A lone leucine stands out in this site on a DUF551 domain-containing protein from Streptomyces: it sits in a loop between a glutamate and a proline, beside helices rich in acidic residues.

The target sequence is: MSEFIMPAGEEAHEILLDIAEEMVTIFHISRAEAVARINQAWGTQSFDEEPILLGHELPEHWAYAIYYVGDVPYWEAAADRSQWQVKEPPPSNSPMWTINPDA

The starting design, a helical minibinder of 89 residues, is: SRRRLRKLVERFVRTFRQALSIQPELREKYPVTSADIVALFRGDRETFRRLLKNLQEVLDAITIDPEAVEELTREMKEVAREIEELLAQ

In silico complex, binder last:
């Protein structure tokens, strides 16, 4: 039973867990929100066939791709992060919230 | 342990990318590709040795911010030792 709504093999599932952990750490959001944002971004994808594209980058890369609008230069120490736009989280009644945020 | 290797590879690649962020013109000569990342996650020793040599060359080539270079050199040596120990198992 998975908190992620898309098909995922064992390796992909482990990477999705790592991405959620990165999002909590980097963006200071709840794990419930991190999982909901992953489901919103990739809920129509399938990660159950090889090769999995998730393993082509670090979980940090995917965390930034999910959280911010567009491509942000998170690898540049000098980047002005105040200009980056955060994506809206899924609406509170969305099925993307597979973890109860009130627990 | 596959997850322990993944975490060490993440530290190693992050160190590489931090070094390149100091002097970005070095990125063209010393790329870290998605094929490299895949190979590192699989524990490929040849890819790891090549990238470790490349990271040392990057750190030697950086001409600014010697304090940052020293810190990244320490991190490179620590993470490389842990990866070598893990791959020897």
């Amino acid at each position: 039973m998975s908190e992620f709504i898309m098909p995922a093999g064992e390796e992909a599932h482990e990477i999705l867990l790592d991405i959620a952990e990165e999002m909590v750490t980097i963006f200071h959001i709840s794990r419930a929100e991190a999982v909901a944002r992953i489901n919103q971004a990739w809920g129509t994808q399938s990660f159950d066939e090889e090769p999995i594209l998730l393993g082509h980058e670090l979980p940090e890369h995917w965390a930034y791709a999910i959280y911010y609008v567009g491509d942000v230069p998170y690898w540049e120490a000098a980047a002005d992060r105040s200009q980056w736009q955060v994506k809206e989280p899924p609406p509170s009644n969305s099925p993307m919230w597979t973890i109860n945020p009130d627990a | 342990s596959r997850r322990r290797l993944r975490k060490l590879v993440e530290r190693f690649v992050r160190t590489f990318r931090q070094a390149l962020s100091i002097q970005p013109e070095l990125r063209e000569k010393y790329p870290v590709t998605s094929a490299d990342i895949v190979a590192l996650f699989r524990g490929d020793r040849e890819t790891f040795r090549r990238l470790l040599k490349n990271l040392q060359e990057v750190l030697d080539a950086i001409t600014i911010d010697p304090e940052a270079v020293e810190e990244l050199t320490r991190e490179m040596k620590e993470v490389a030792r842990e990866i070598e120990e893990l791959l020897a198992q």

All structures and changes in binding described here come from computation, not experiment. At the start, binder helix 1 runs past the target's acids and that leucine, L58, while helix 3 lies against target G55 through L58. Each step is compared with the baseline, the best design up to that point.

The first step, R14T in helix 1, lowers predicted affinity. The arginine forms a salt bridge with target E60, whereas threonine only grazes E60 and L58. Binder E10 and I37 also lose their contacts with target P59 and L58, respectively. A short, neutral side chain probably cannot replace arginine's reach and charge, and R14 stays.

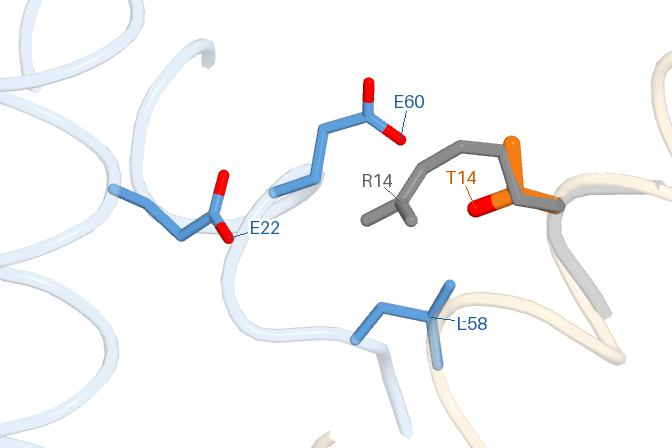
R14T is shown near target E22, L58 and E60, with the old side chain in gray, the new one in orange and target residues in blue. In every panel, a dashed line is a polar contact in that particular model; the text goes by what most predictions agree on, which may be fewer bonds.

With K7E, also in helix 1, the design is far less likely to bind, by the model. The lysine pairs with target D18, and the variant cannot be placed reliably on the target. The likely cause is repulsion between the new glutamate and the target's acidic helix. The mutation is dropped.

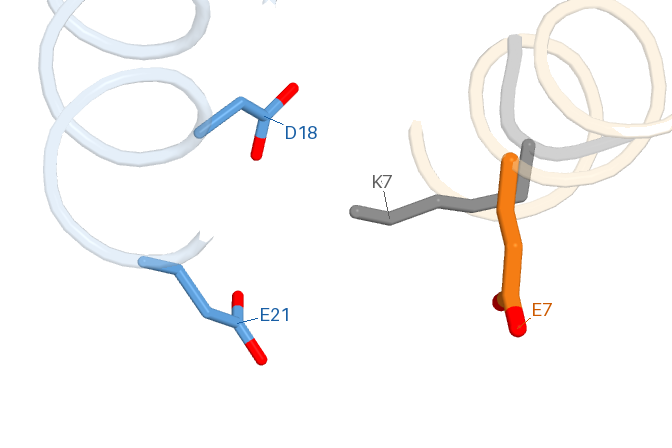
K7E is shown with target D18 and E21.

R2K, near the start of helix 1, leaves predicted affinity about the same. Arginine only brushes target E11, and lysine makes no lasting contact, so there seems little to lose in a swap that preserves the charge. The baseline keeps R2.

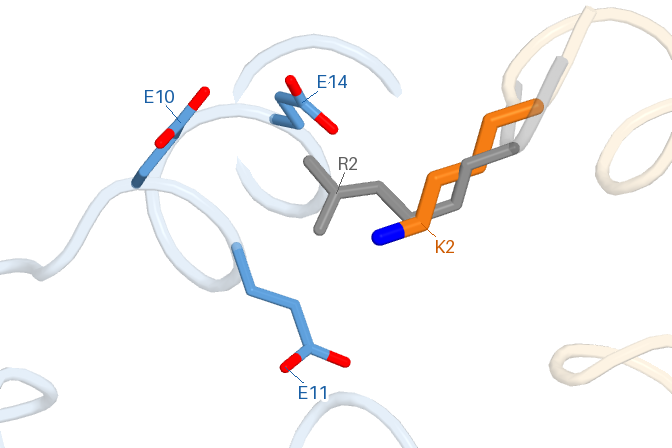
R2K appears alongside target E10, E11 and E14.

The next step is F41Y in helix 3, and the modelled interface improves. Both rings rest against target G55, so the contacts at this step do not explain the gain. Tyrosine preserves the aromatic surface and adds a hydroxyl, which may suit the polar backbone nearby. Y41 joins the baseline.

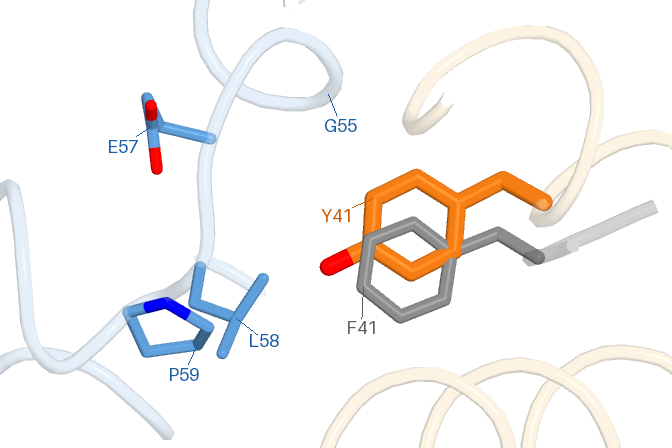
F41Y is drawn with target G55, E57, L58 and P59.

Combining R3H, E10H and S21Q in helix 1 makes predicted affinity much lower. Binder R3 has a salt bridge to target D18, which histidine hardly reaches. At position 10, histidine replaces a glutamate lying against target L58 and P59; it keeps L58, loses P59 and hydrogen-bonds to target E22 and E60. Q21 bonds to the backbone of target W75, which serine only skims. Binder K7 and R42 gain salt bridges to target E21 and E50. These additions apparently fail to offset the losses, though no single mutation can be blamed, and none is kept.

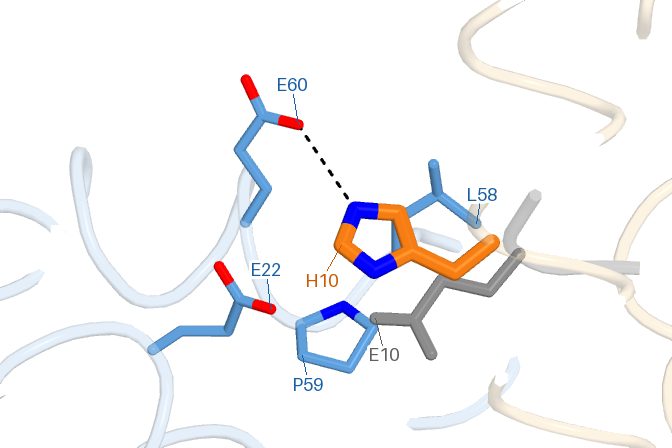
E10H is shown among target E22, L58, P59 and E60.

D60G in helix 4 makes no appreciable difference to predicted affinity. Neither aspartate nor glycine holds a contact with the target, although binder S34 loses its contact with target H56. Glycine can destabilize a helix, but no clear penalty appears here. The baseline is unchanged.

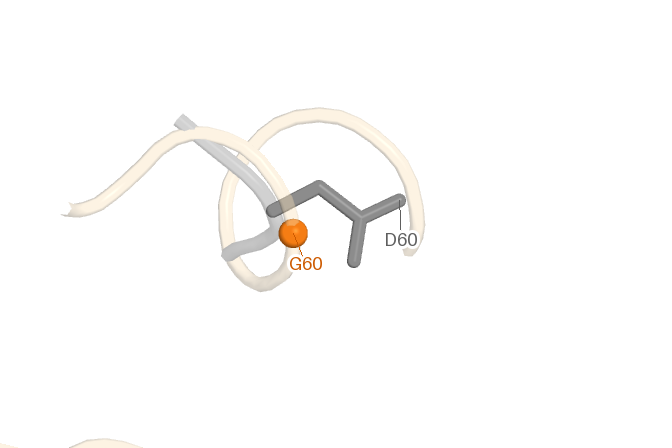
D60G is shown with no target residue close enough to draw.

After R2Y in helix 1, the model finds the design less likely to bind. Tyrosine lies against target E11 and hydrogen-bonds to it, a closer engagement than arginine's. Elsewhere, binder K7 gains a salt bridge to target E21, while binder R6 loses one to target E14. Since lysine is tolerated at position 2, the cost may come from losing positive charge or from the ring disturbing R6. R2 is retained.

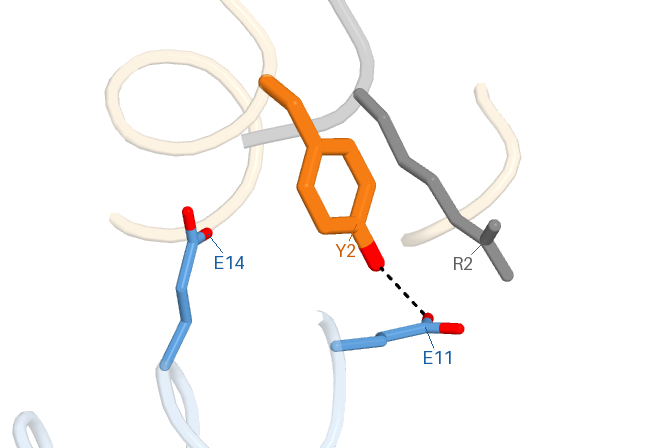
R2Y is drawn beside target E11 and E14.

Predicted affinity is higher with E10V in binder helix 1. The glutamate lies against target L58 and P59 but brings its negative charge close to target E22. Valine keeps both nonpolar contacts, and binder S34 gains a hydrogen bond to the backbone of target H56. Relieving repulsion while covering a hydrophobic patch plausibly accounts for the gain. V10 is carried forward with Y41.

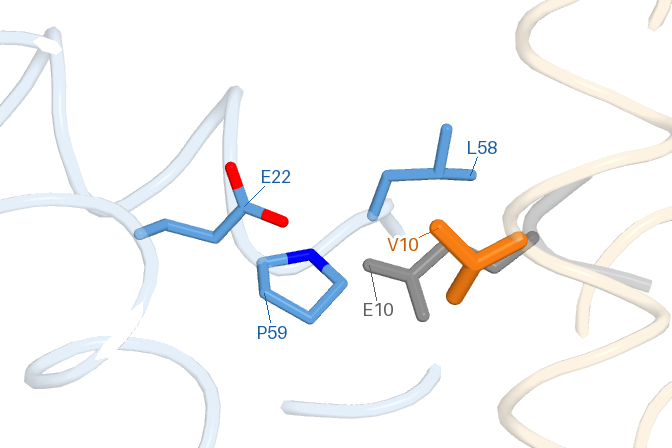
E10V is shown with target E22, L58 and P59.

L55F in helix 4, together with E70R and L86E in helix 5, leaves the design about as likely to bind, by the model. None of these positions steadily engages the target before or after. Binder R3 picks up a contact with target E14, to no evident benefit, and the set is not adopted.

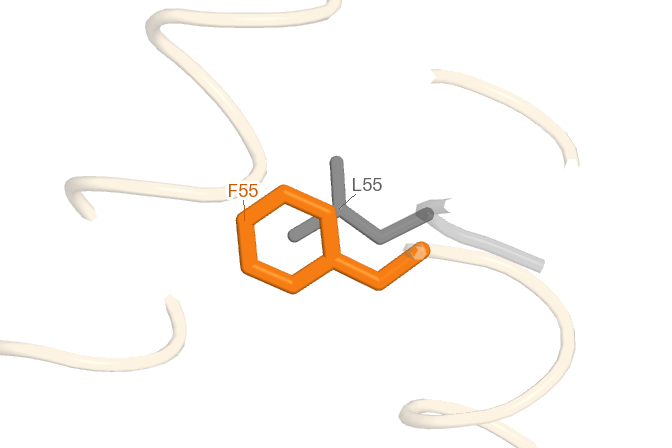
L55F appears without target residues, as none is near enough.

When I37L is made in helix 3, the modelled interface deteriorates sharply. Both isomers contact target H56, E57 and L58. Binder R27 loses its salt bridge to target E76, while binder R6, R17 and R42 gain contacts with target E14, L58 and E11, respectively. This exchange does not readily explain so large a drop; isoleucine's branching near the backbone may give a fit that leucine cannot copy. I37 stays.

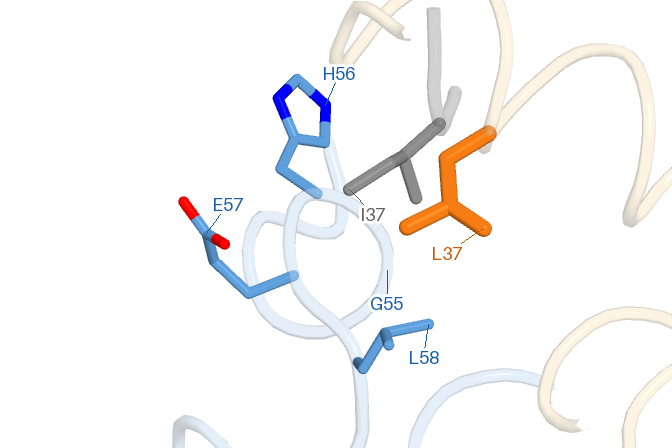
I37L is drawn with target G55, H56, E57 and L58.

On its own, L55F in helix 4 leaves predicted affinity essentially level. Phenylalanine, like leucine, has no stable contact with the target, which probably explains the indifference. The baseline keeps L55.

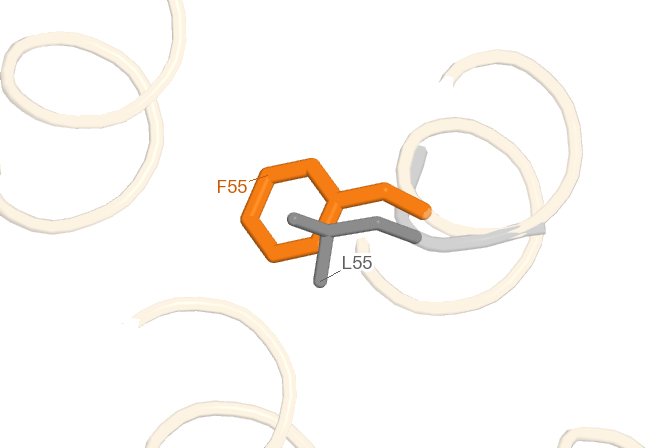
The single mutation L55F is shown with no target residue in drawing range.

The following step combines Q18R in helix 1 with L55F and D60G in helix 4, and predicted affinity hardly moves. Old and new side chains all lack persistent target contacts. Extra positive charge seems to offer little without a partner, even against this acidic target. None of the three is kept.

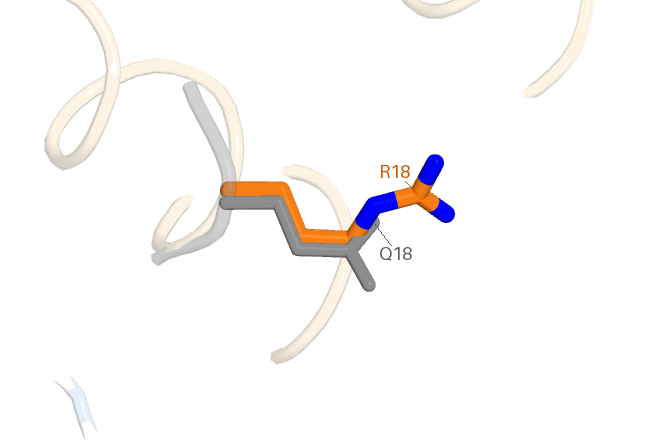
Q18R is shown with no target residue near enough to include.

R3Y in helix 1 makes binding less likely, by the model. Arginine's salt bridge to target D18 gives way to glancing contacts with D18 and E21. Binder R2 and R42 gain bridges to target E14 and E11, apparently without making up the loss. As the earlier combination containing R3H also suggests, this position seems to suit a long cation better than a ring. R3 remains.

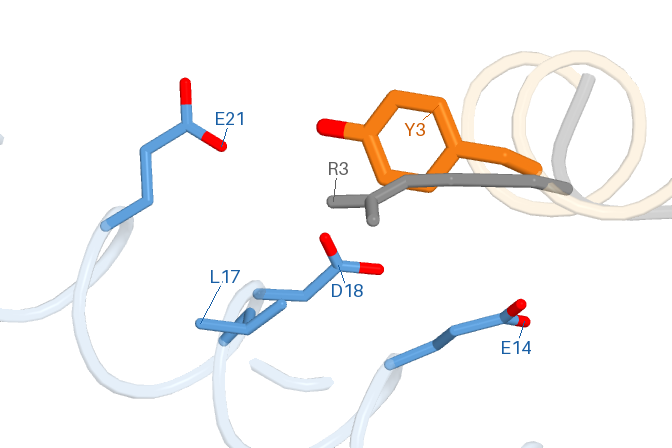
R3Y appears with target E14, L17, D18 and E21.

With V9A in helix 1, V38T in helix 3 and E70R in helix 5, the modelled interface improves. Binder V38 rests against target I52 and H56, whereas threonine, similar in size but polar, hydrogen-bonds to the backbone of target G55 through both its side chain and its own backbone. Positions 9 and 70 stay out of steady contact. Binder R3 and R42 gain salt bridges to target E21 and E11, binder R6 settles against target E14, and binder R27 loses its bridge to target E76. V38T is the most direct candidate, but it is not tested alone, so the credit belongs to the set. All three enter the baseline.

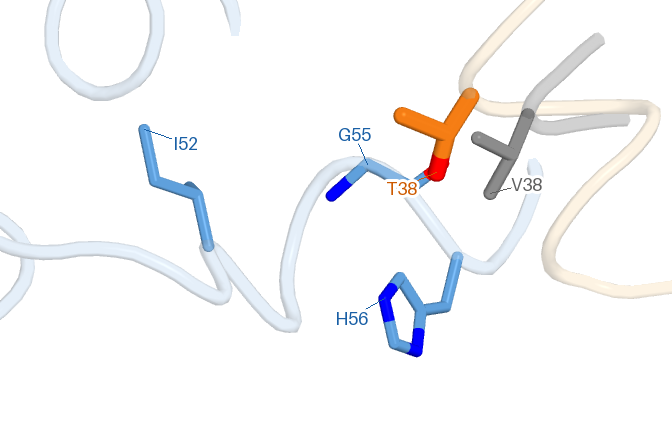
V38T is shown with target I52, G55 and H56.

Predicted affinity falls steeply when R14F and R17K in helix 1 are combined with I37L in helix 3. In the baseline, the arginines pair with target E60 and E57, respectively, and I37 covers target H56 through L58. The variant has no dependable bound arrangement, so its contacts are unknown. I37L alone is very costly on an earlier baseline, leaving the share of the other two uncertain. All are discarded.

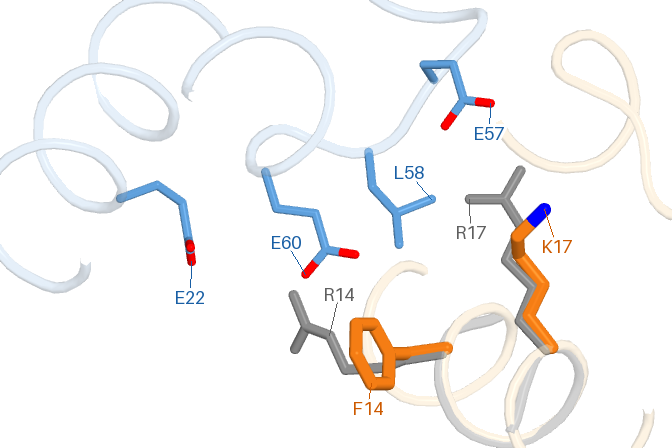
R14F and R17K are laid onto the earlier design's pose, with target E22, E57, L58 and E60.

S34I in helix 3 leaves the design much less likely to bind, by the model. Serine nestles against target H56 and hydrogen-bonds to its backbone, while the isoleucine variant yields no trustworthy placement. Added bulk, the missing hydroxyl or both could be responsible. S34 is kept.

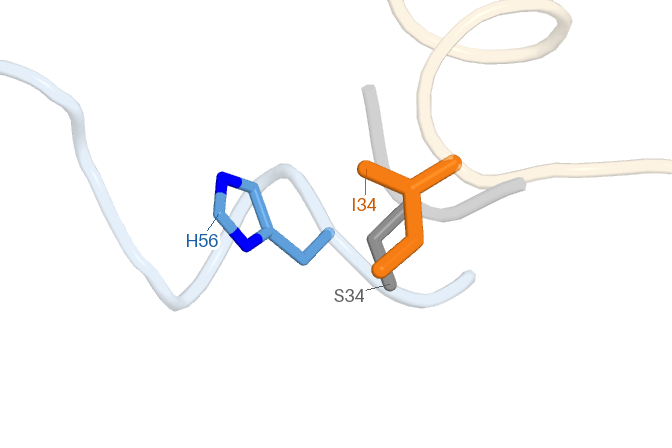
S34I is drawn next to target H56.

For K7H in helix 1, predicted affinity is about unchanged. Lysine's salt bridges to target D18 and E21 become a hydrogen bond to D18. Binder R2 gains a bridge to target E14, and binder R6 loses contact with target I15. Read alongside K7E, this suggests that position 7 accepts a largely neutral hydrogen-bond donor but not an acid. The baseline retains K7.

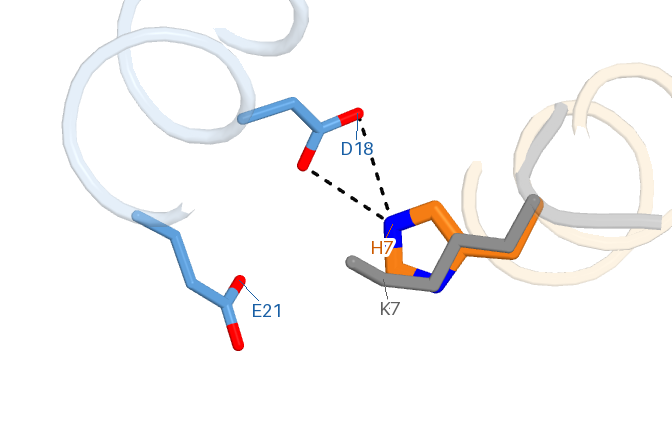
K7H is shown with target D18 and E21.

The best design overall carries V9A, E10V, V38T, F41Y and E70R. Its predicted affinity is much higher than the starting design's, and its interface is modelled with confidence.

Its sequence is: SRRRLRKLAVRFVRTFRQALSIQPELREKYPVTSADITALYRGDRETFRRLLKNLQEVLDAITIDPEAVRELTREMKEVAREIEELLAQ

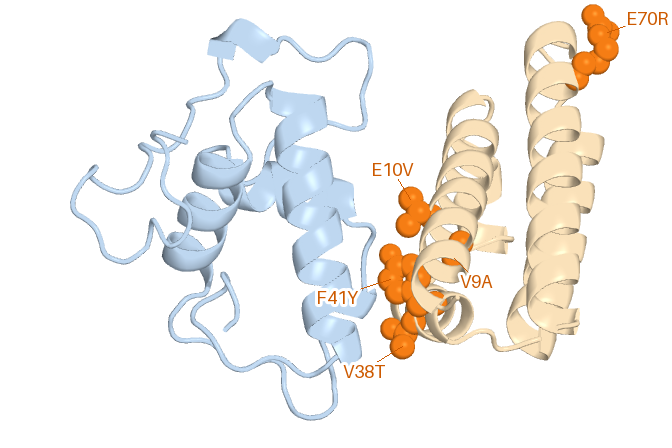
The whole final complex is shown with the target in pale blue, the binder in pale orange and side chains that differ from the start as orange spheres.

The predictions favor a binder that covers target L58 with nonpolar side chains and meets the surrounding acids with long, positive ones. Binder V10, V13 and I37 supply the cover, with valine preferred to glutamate at 10 and isoleucine strongly preferred to leucine at 37. Binder R3, R6 and K7 gather around target D18, though histidine also serves at 7. Binder R14 and R17 pair with target E60 and E57, and binder R2 and R42 reach further acids.

Along target G55 to E57, the model favors helix 3 residues that can hydrogen-bond to backbone: a small serine at 34, threonine at 38 as part of its set, and tyrosine at 41, which in the final complex bonds to target E57 and lies against target I15 and G55. The predictions argue against acids at binder positions 7 and 10, tyrosine at 2 or 3, a short neutral residue at 14 and a bulky hydrophobe at 34. Steps confined to positions outside the interface bring little predicted change.